Minibinder variants against a Bacillota serine acetyltransferase

A phenylalanine on one helix of the target, a serine acetyltransferase from Bacillota, lay at the center of the site, with two helices of a 70-residue minibinder meeting around its ring. All structures and outcomes here came from prediction, and none from experiment.

Target sequence: MKHKSEEKKSILIKLYRMYRFLYIHHFRILTSIIYKLTCLLLGCYIPPTVDLGSGVNFGHPIGIVIHQNSKVGKNTIIYQNVTLGRKDRSNQLAPIIGDNCIIGAGACILGNVVIGKNVTVGANAVVVTDIPDGCTVVGVPGKIIKGLQKNE

Starting binder sequence: SLEDALMDFFARIIKVAVAHRERNGYDENAEAAFQILFTAARKLFPSRFGGYDPDDPDDLERFIDIMANQ

Here is the predicted structure of the unmutated complex.
């Protein structure tokens, strides 16, 4: 039931969509102003270079940090204090999150990690390895507790 | 005037968003730009748009049409 798309769209996703649009169409100064004000006022870090798929939403914006090369699939929900970061070993490699995921509050997904579709990442989990479609991962380090085989 | 300059700048962004919508169809980034600019325009240009309903999609489309044809 907590996967329902009945949740009100966060002000963060609305503002992100605006400064992402401005970024893509080369309104550089306005992009910078709106992006920086958004992040300052909401207590988050989501650069305009981040690719958030359609239907992506946030629980609460506070403490969300998304690295500039990250990609998040359609209809994924990201809760407060989530970090999508990269490791220092490769400047190009950041997490790629699949469609229809739930990223629990305080979770950290770090490095060149591919999260499949329909994955649930538990609150405060630390994920540093790829997670297959349909899995639930929890803990530090993240361990798959459900869904290692394909579900219908 | 300052009002005219701001309105021209809004129109420029709206025209880009309209062209994007025509090429690519529905896009959440462009729709957010439409909504935010409409909300701002109602407050910044009250003589033109102050009577528009921010939650009425027909008023939003009228705003878009006016700005895109400016």

The ring belonged to target Phe21. Binder helix 1 covered it along with target Leu22, His25, Phe27 and Leu30, while helix 2 ran past it toward target Met18, Arg17 and Arg20. Each variant carried one substitution in the binder and was compared with the baseline, the best design up to that point.

1. The variant p.Ile36Leu altered a helix 2 residue that rested against target Met18. It came out behind the starting design in the prediction. Leucine still reached Met18, but binder His20 lost its contact with target His25. Since the two side chains differ in branching rather than size, the change of shape may have shifted how the binder sat.

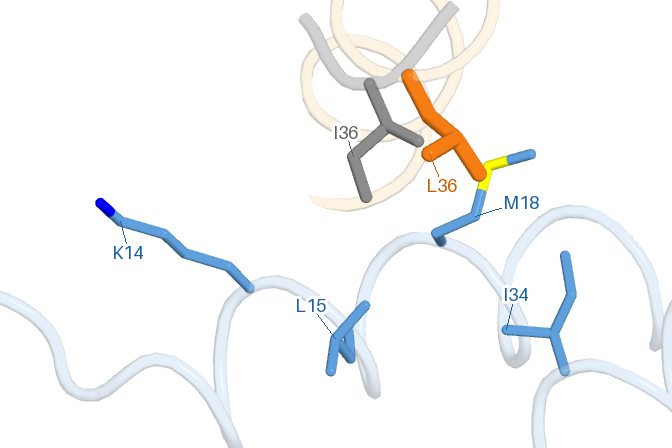
The p.Ile36Leu substitution near target Lys14, Leu15 and Met18, with the old side chain in gray, the new one in orange and target residues in blue. Throughout, dashed lines are the polar contacts of just the one model drawn; the discussion ignores those that don't recur across predictions.

2. In helix 1, p.Val16Ile added one carbon to a side chain nestled among target Phe21, His25 and Phe27. The predicted loss was large, and the binder could no longer be placed with confidence. Valine probably already filled the space between the three rings.

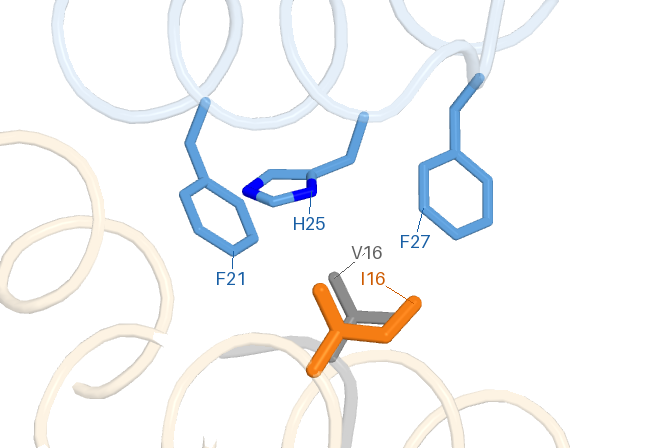
Binder p.Val16Ile among target Phe21, His25 and Phe27.

3. With p.Ile36His, an imidazole ring replaced the aliphatic side chain lying on target Met18. The calculation strongly disfavored it and gave no reliable arrangement of the complex. A flat, polar ring was likely a poor partner for methionine at a spot where even leucine had fallen short.

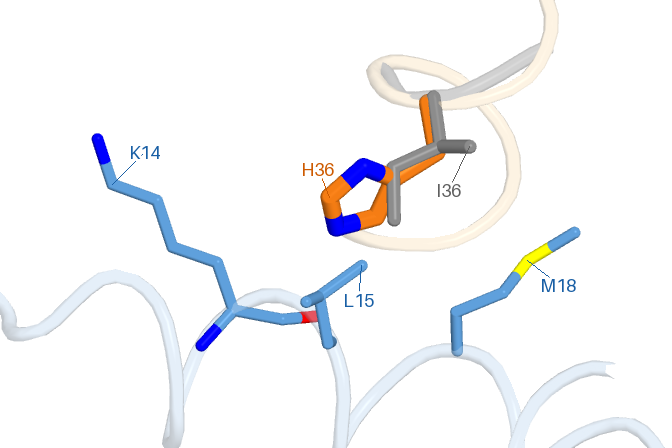
Position 36 in p.Ile36His, with target Lys14, Leu15 and Met18.

4. The substitution p.Ala33Gly removed the helix 2 methyl group that touched target Phe21. This variant fell far behind in the prediction, and its position on the target was uncertain. Glycine offers no side chain to the ring and tends to loosen helices, and either effect could have contributed.

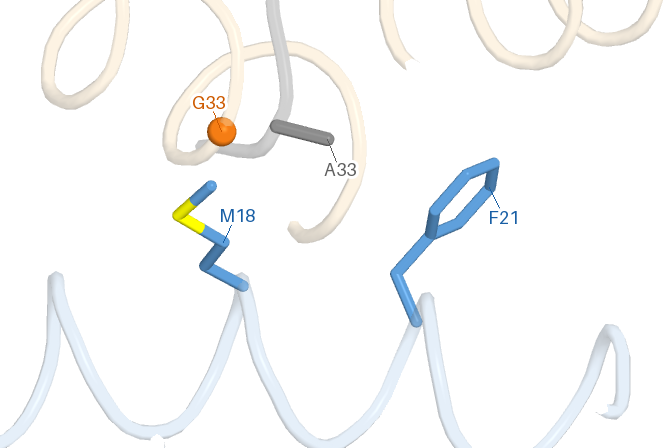
Binder p.Ala33Gly beside target Met18 and Phe21.

5. At the same position, p.Ala33Lys put a long, positively charged side chain where alanine had met target Phe21. A large predicted loss followed, with no dependable binding mode. Lysine would presumably have had to squeeze its charge into a close, nonpolar contact, on a target helix already carrying Arg17 and Arg20.

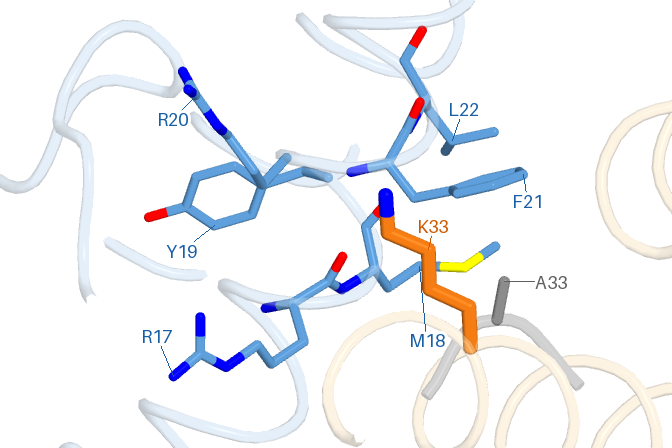
The p.Ala33Lys variant laid onto the earlier design's pose, near target Arg17, Met18, Arg20 and Phe21.

6. The variant p.Glu28Arg reversed a charge in helix 2. Glutamate had formed a salt bridge with target Arg17, touched target Ser54 and hydrogen-bonded to the backbone of target Gly55. The calculation disfavored the substitution heavily and settled on no trustworthy placement. Arginine could neither pair with Arg17 nor accept a hydrogen bond through its side chain, so the likely cause was removal of a polar anchor, compounded by repulsion.

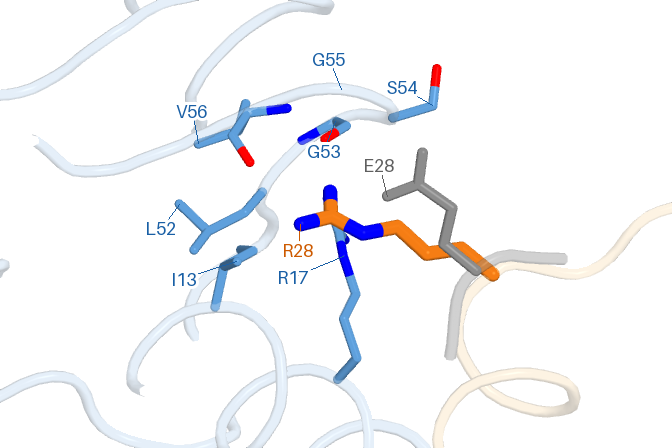
Binder p.Glu28Arg superposed on the earlier design's pose, with target Arg17, Ser54 and Gly55.

7. In p.Ile36Gln, the residue against target Met18 became a flexible amide. It came out far behind in the prediction, without a well-defined complex. Taken with leucine and histidine, this suggested that position 36 needed nonpolar character first and the particular shape of isoleucine second.

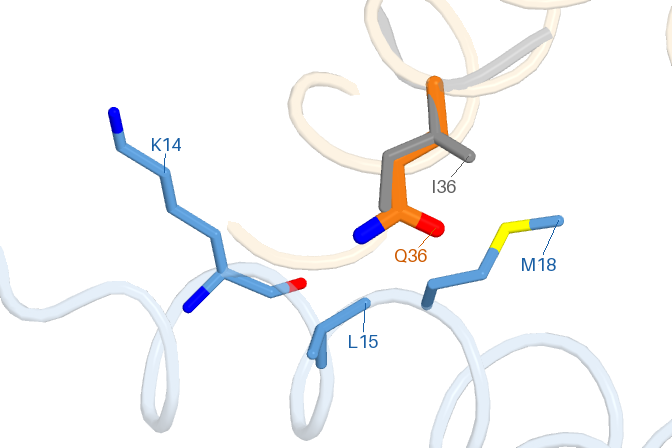
The p.Ile36Gln variant overlaid on the earlier design's pose, near target Lys14, Leu15 and Met18.

8. Leucine replaced the valine contacting target Phe21, His25 and Phe27 in p.Val16Leu. The result was a large predicted loss, and the docking was unreliable. Isoleucine and leucine carry their extra carbon in different arrangements, so their shared outcome pointed to a limit on size.

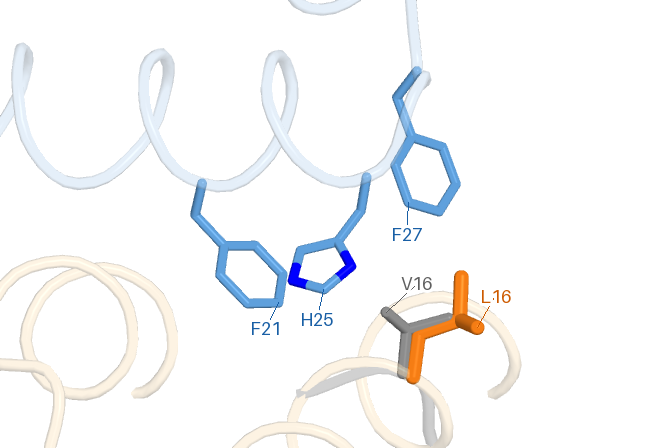
Binder p.Val16Leu laid onto the earlier design's pose, among target Phe21, His25 and Phe27.

9. The substitution p.Ala33Val added two methyl groups to the alanine facing target Phe21. The calculation favored it, and it became the baseline. Valine kept the Phe21 contact and also reached target Met18, while binder Leu37 lost its own contact with that methionine. A compact hydrophobic side chain apparently filled space that alanine had left open, something neither glycine nor charged lysine could suitably do.

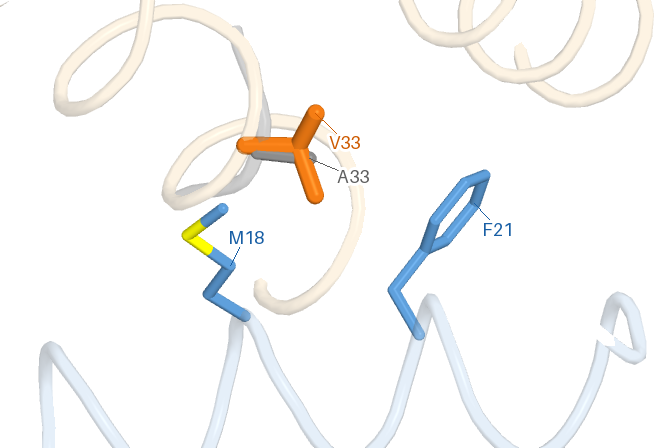
Position 33 in p.Ala33Val, with target Met18 and Phe21.

10. On the Val33 baseline, p.Asn29Asp placed a negative charge on a helix 2 residue that lay against target Arg17, Arg20 and Phe21. The variant came out behind in the prediction. Aspartate formed a salt bridge with Arg17 and stayed on Phe21, but no longer touched Arg20. Binder Glu28 already paired with Arg17, so a second acid may have added too little to offset the lost contact and the cost of a charge beside the ring.

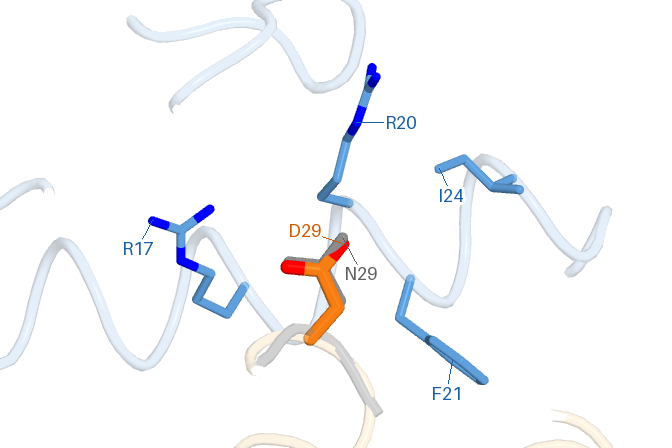
Binder p.Asn29Asp near target Arg17, Arg20, Phe21 and Ile24.

11. In helix 1, p.Phe9Leu shortened a side chain that, in this baseline, lay against target Leu30. This brought a predicted gain, and Leu9 was carried forward with Val33. Leucine only grazed Leu30, so the contacts did not explain the improvement. A smaller hydrophobic residue may have let the binder's helices settle more comfortably.

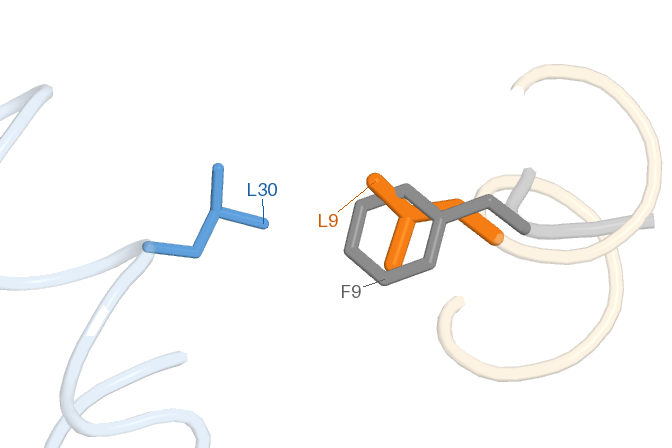
Binder p.Phe9Leu beside target Leu30.

12. The variant p.Ala30Asn enlarged another helix 2 alanine in contact with target Phe21. It was strongly disfavored by the calculation. Asparagine made only marginal contact with the ring, and binder His20 lost its contact with Phe21, although binder Leu37 regained target Met18. The larger, polar side chain seemed to disturb the close fit around the phenylalanine.

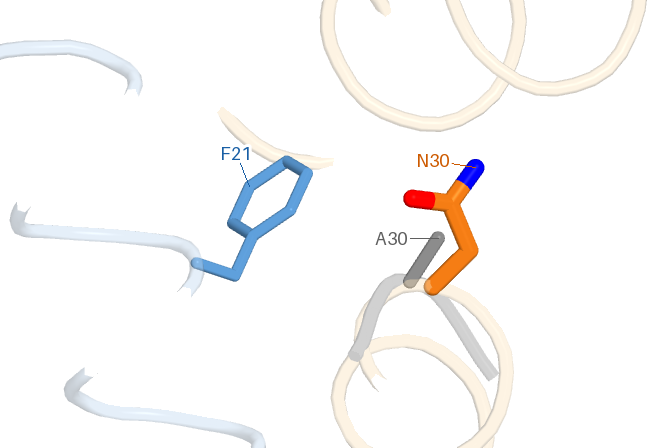
Position 30 in p.Ala30Asn, next to target Phe21.

13. Farther along helix 2, p.Ala41Ser added a hydroxyl to a residue with no consistent target contact. The prediction was essentially unchanged, and the baseline was kept. Serine also stayed clear of the target, and so small a change was apparently easy to accommodate.

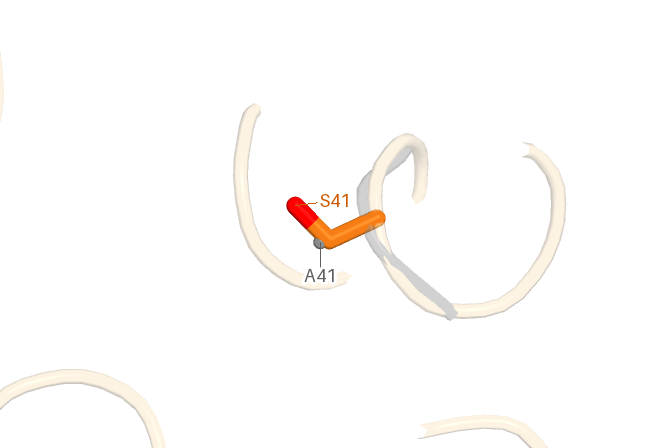
Binder p.Ala41Ser, with no target residue close enough to be drawn.

14. The substitution p.Met7Glu introduced an acid in helix 1, where methionine had made no lasting contact with the target. The predicted loss was large. Glutamate made no such contact either, leaving the result unexplained at the interface. Methionine may have supported the binder's own hydrophobic packing, which a charge would disrupt.

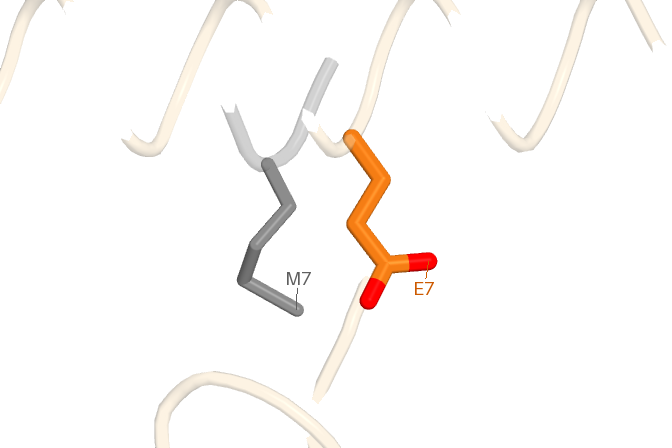
The p.Met7Glu site, with the old binder laid onto the new pose and no target residue near enough to show.

15. In a binder loop, p.Asp56Ser removed a charge from a residue that did not regularly meet the target. The variant came out level in the prediction and was not retained. Serine likewise made no stable contact, and one small polar residue seemed to serve as well as the other.

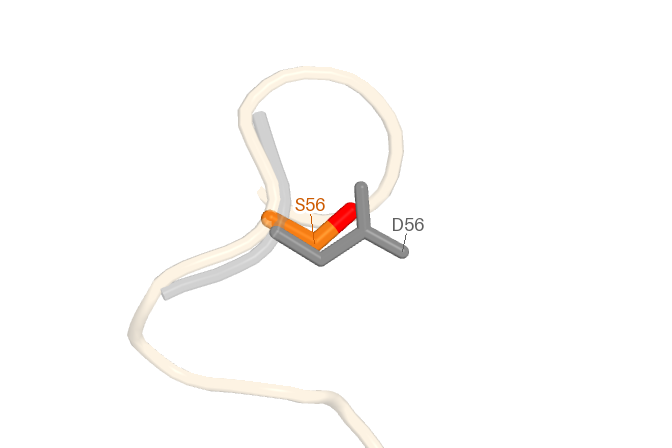
Binder p.Asp56Ser, with no target residue in drawing range.

16. With p.Ile13Phe, an aromatic ring replaced the helix 1 side chain fitted against target Leu22 and Phe27. The variant dropped far behind in the prediction, and no convincing complex emerged. Although still hydrophobic, phenylalanine was probably too bulky and rigid for the space isoleucine had occupied.

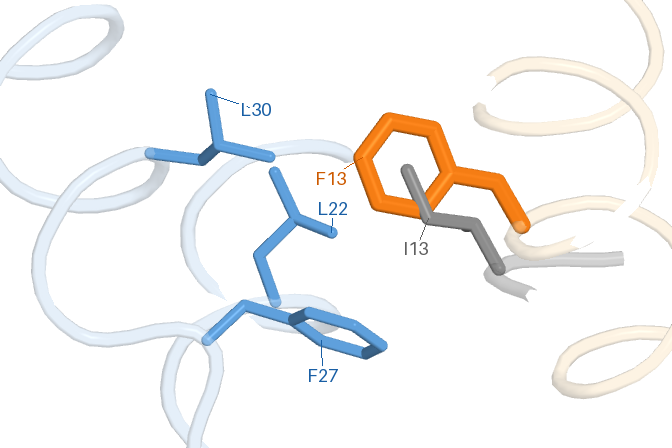
Binder p.Ile13Phe near target Leu22, Phe27 and Leu30.

17. The variant p.Leu9Asp put a short acid in place of the leucine that brushed target Leu30. The calculation disfavored it by a wide margin. Aspartate kept no regular contact with the target, though losing so light a touch hardly accounted for the result. With leucine ahead of both phenylalanine and aspartate, the position appeared to suit a medium-sized hydrophobic residue, perhaps for the stability of the binder itself.

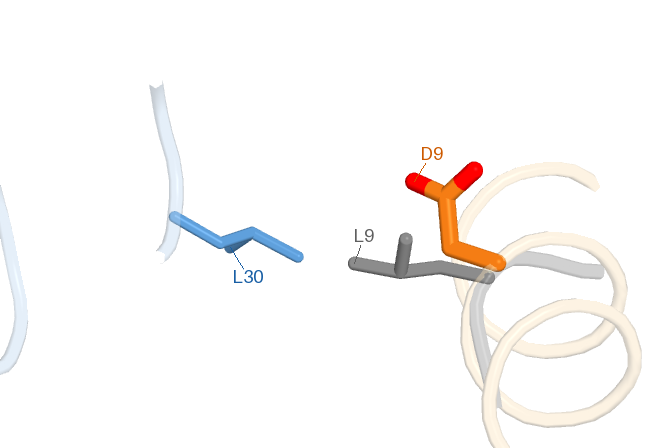
Position 9 in p.Leu9Asp, with target Leu30.

18. In helix 3, p.Leu60Phe enlarged a hydrophobic residue that had no persistent contact with the target. The calculation showed no clear preference, so the baseline stood. Phenylalanine did not engage the target either, and this part of the binder presumably had room for the ring.

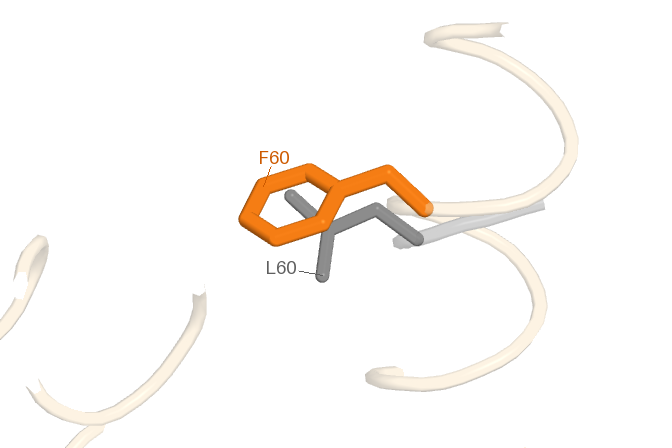
Binder p.Leu60Phe, with no target residue close enough to appear.

19. The substitution p.Glu28Leu exchanged the acid that engaged target Arg17, Ser54 and the Gly55 backbone for a nonpolar side chain. It produced a large predicted loss. The binder adopted a different pose, in which leucine only skimmed target Ile29. Because neutral leucine and positive arginine both lost heavily, the carboxylate's own interactions probably helped fix the binder's orientation.

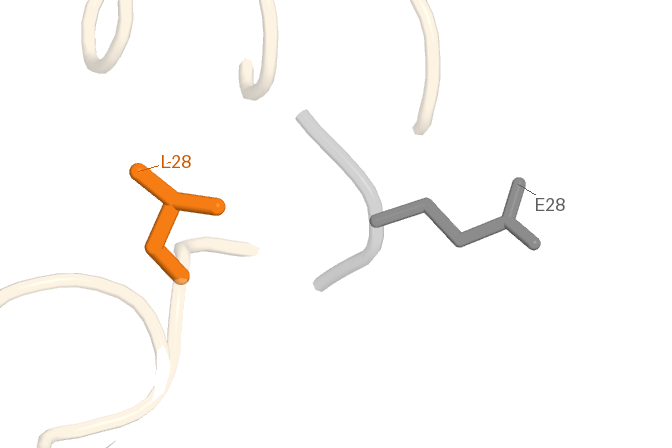
The p.Glu28Leu site, with the old binder laid onto the new pose and no target residue close enough to be drawn.

The best design was variant 11, carrying p.Ala33Val and p.Phe9Leu. It came out far ahead of the starting design in the prediction, and its interface was modelled with confidence.

Final binder sequence: SLEDALMDLFARIIKVAVAHRERNGYDENAEAVFQILFTAARKLFPSRFGGYDPDDPDDLERFIDIMANQ

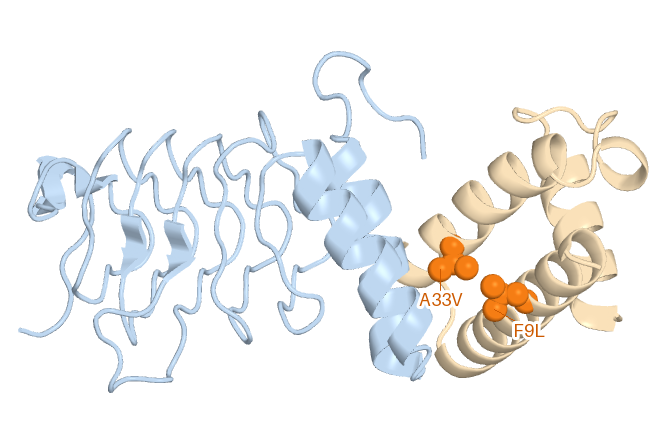
The whole final complex, with the target in pale blue, the binder in pale orange and the side chains changed by p.Phe9Leu and p.Ala33Val as orange spheres.

Against this target, the predictions favored a close fit of small and medium nonpolar side chains around target Phe21. On binder helix 1, that meant Val16 among target Phe21, His25 and Phe27, and Ile13 against target Leu22 and Phe27. On helix 2, it meant Ala30 on Phe21, Val33 spanning Phe21 and target Met18, and Ile36 on Met18. Binder Ala17, His20 and Ala32 completed the modelled interface but were never varied.

At the polar edge, the predictions favored an acid at binder position 28, pairing with target Arg17 and hydrogen-bonding to the target Gly55 backbone, and neutral asparagine over aspartate at position 29. They also favored hydrophobic Met7 and Leu9 in the binder despite little or no target contact, while binder positions 41, 56 and 60 each tolerated the one substitution tried.

By these calculations, the things to avoid in the binder were extra bulk at 13 or 16, glycine at 33, polar or charged side chains at 30, 33 or 36, acids at 7 or 9, and loss of the carboxylate at 28.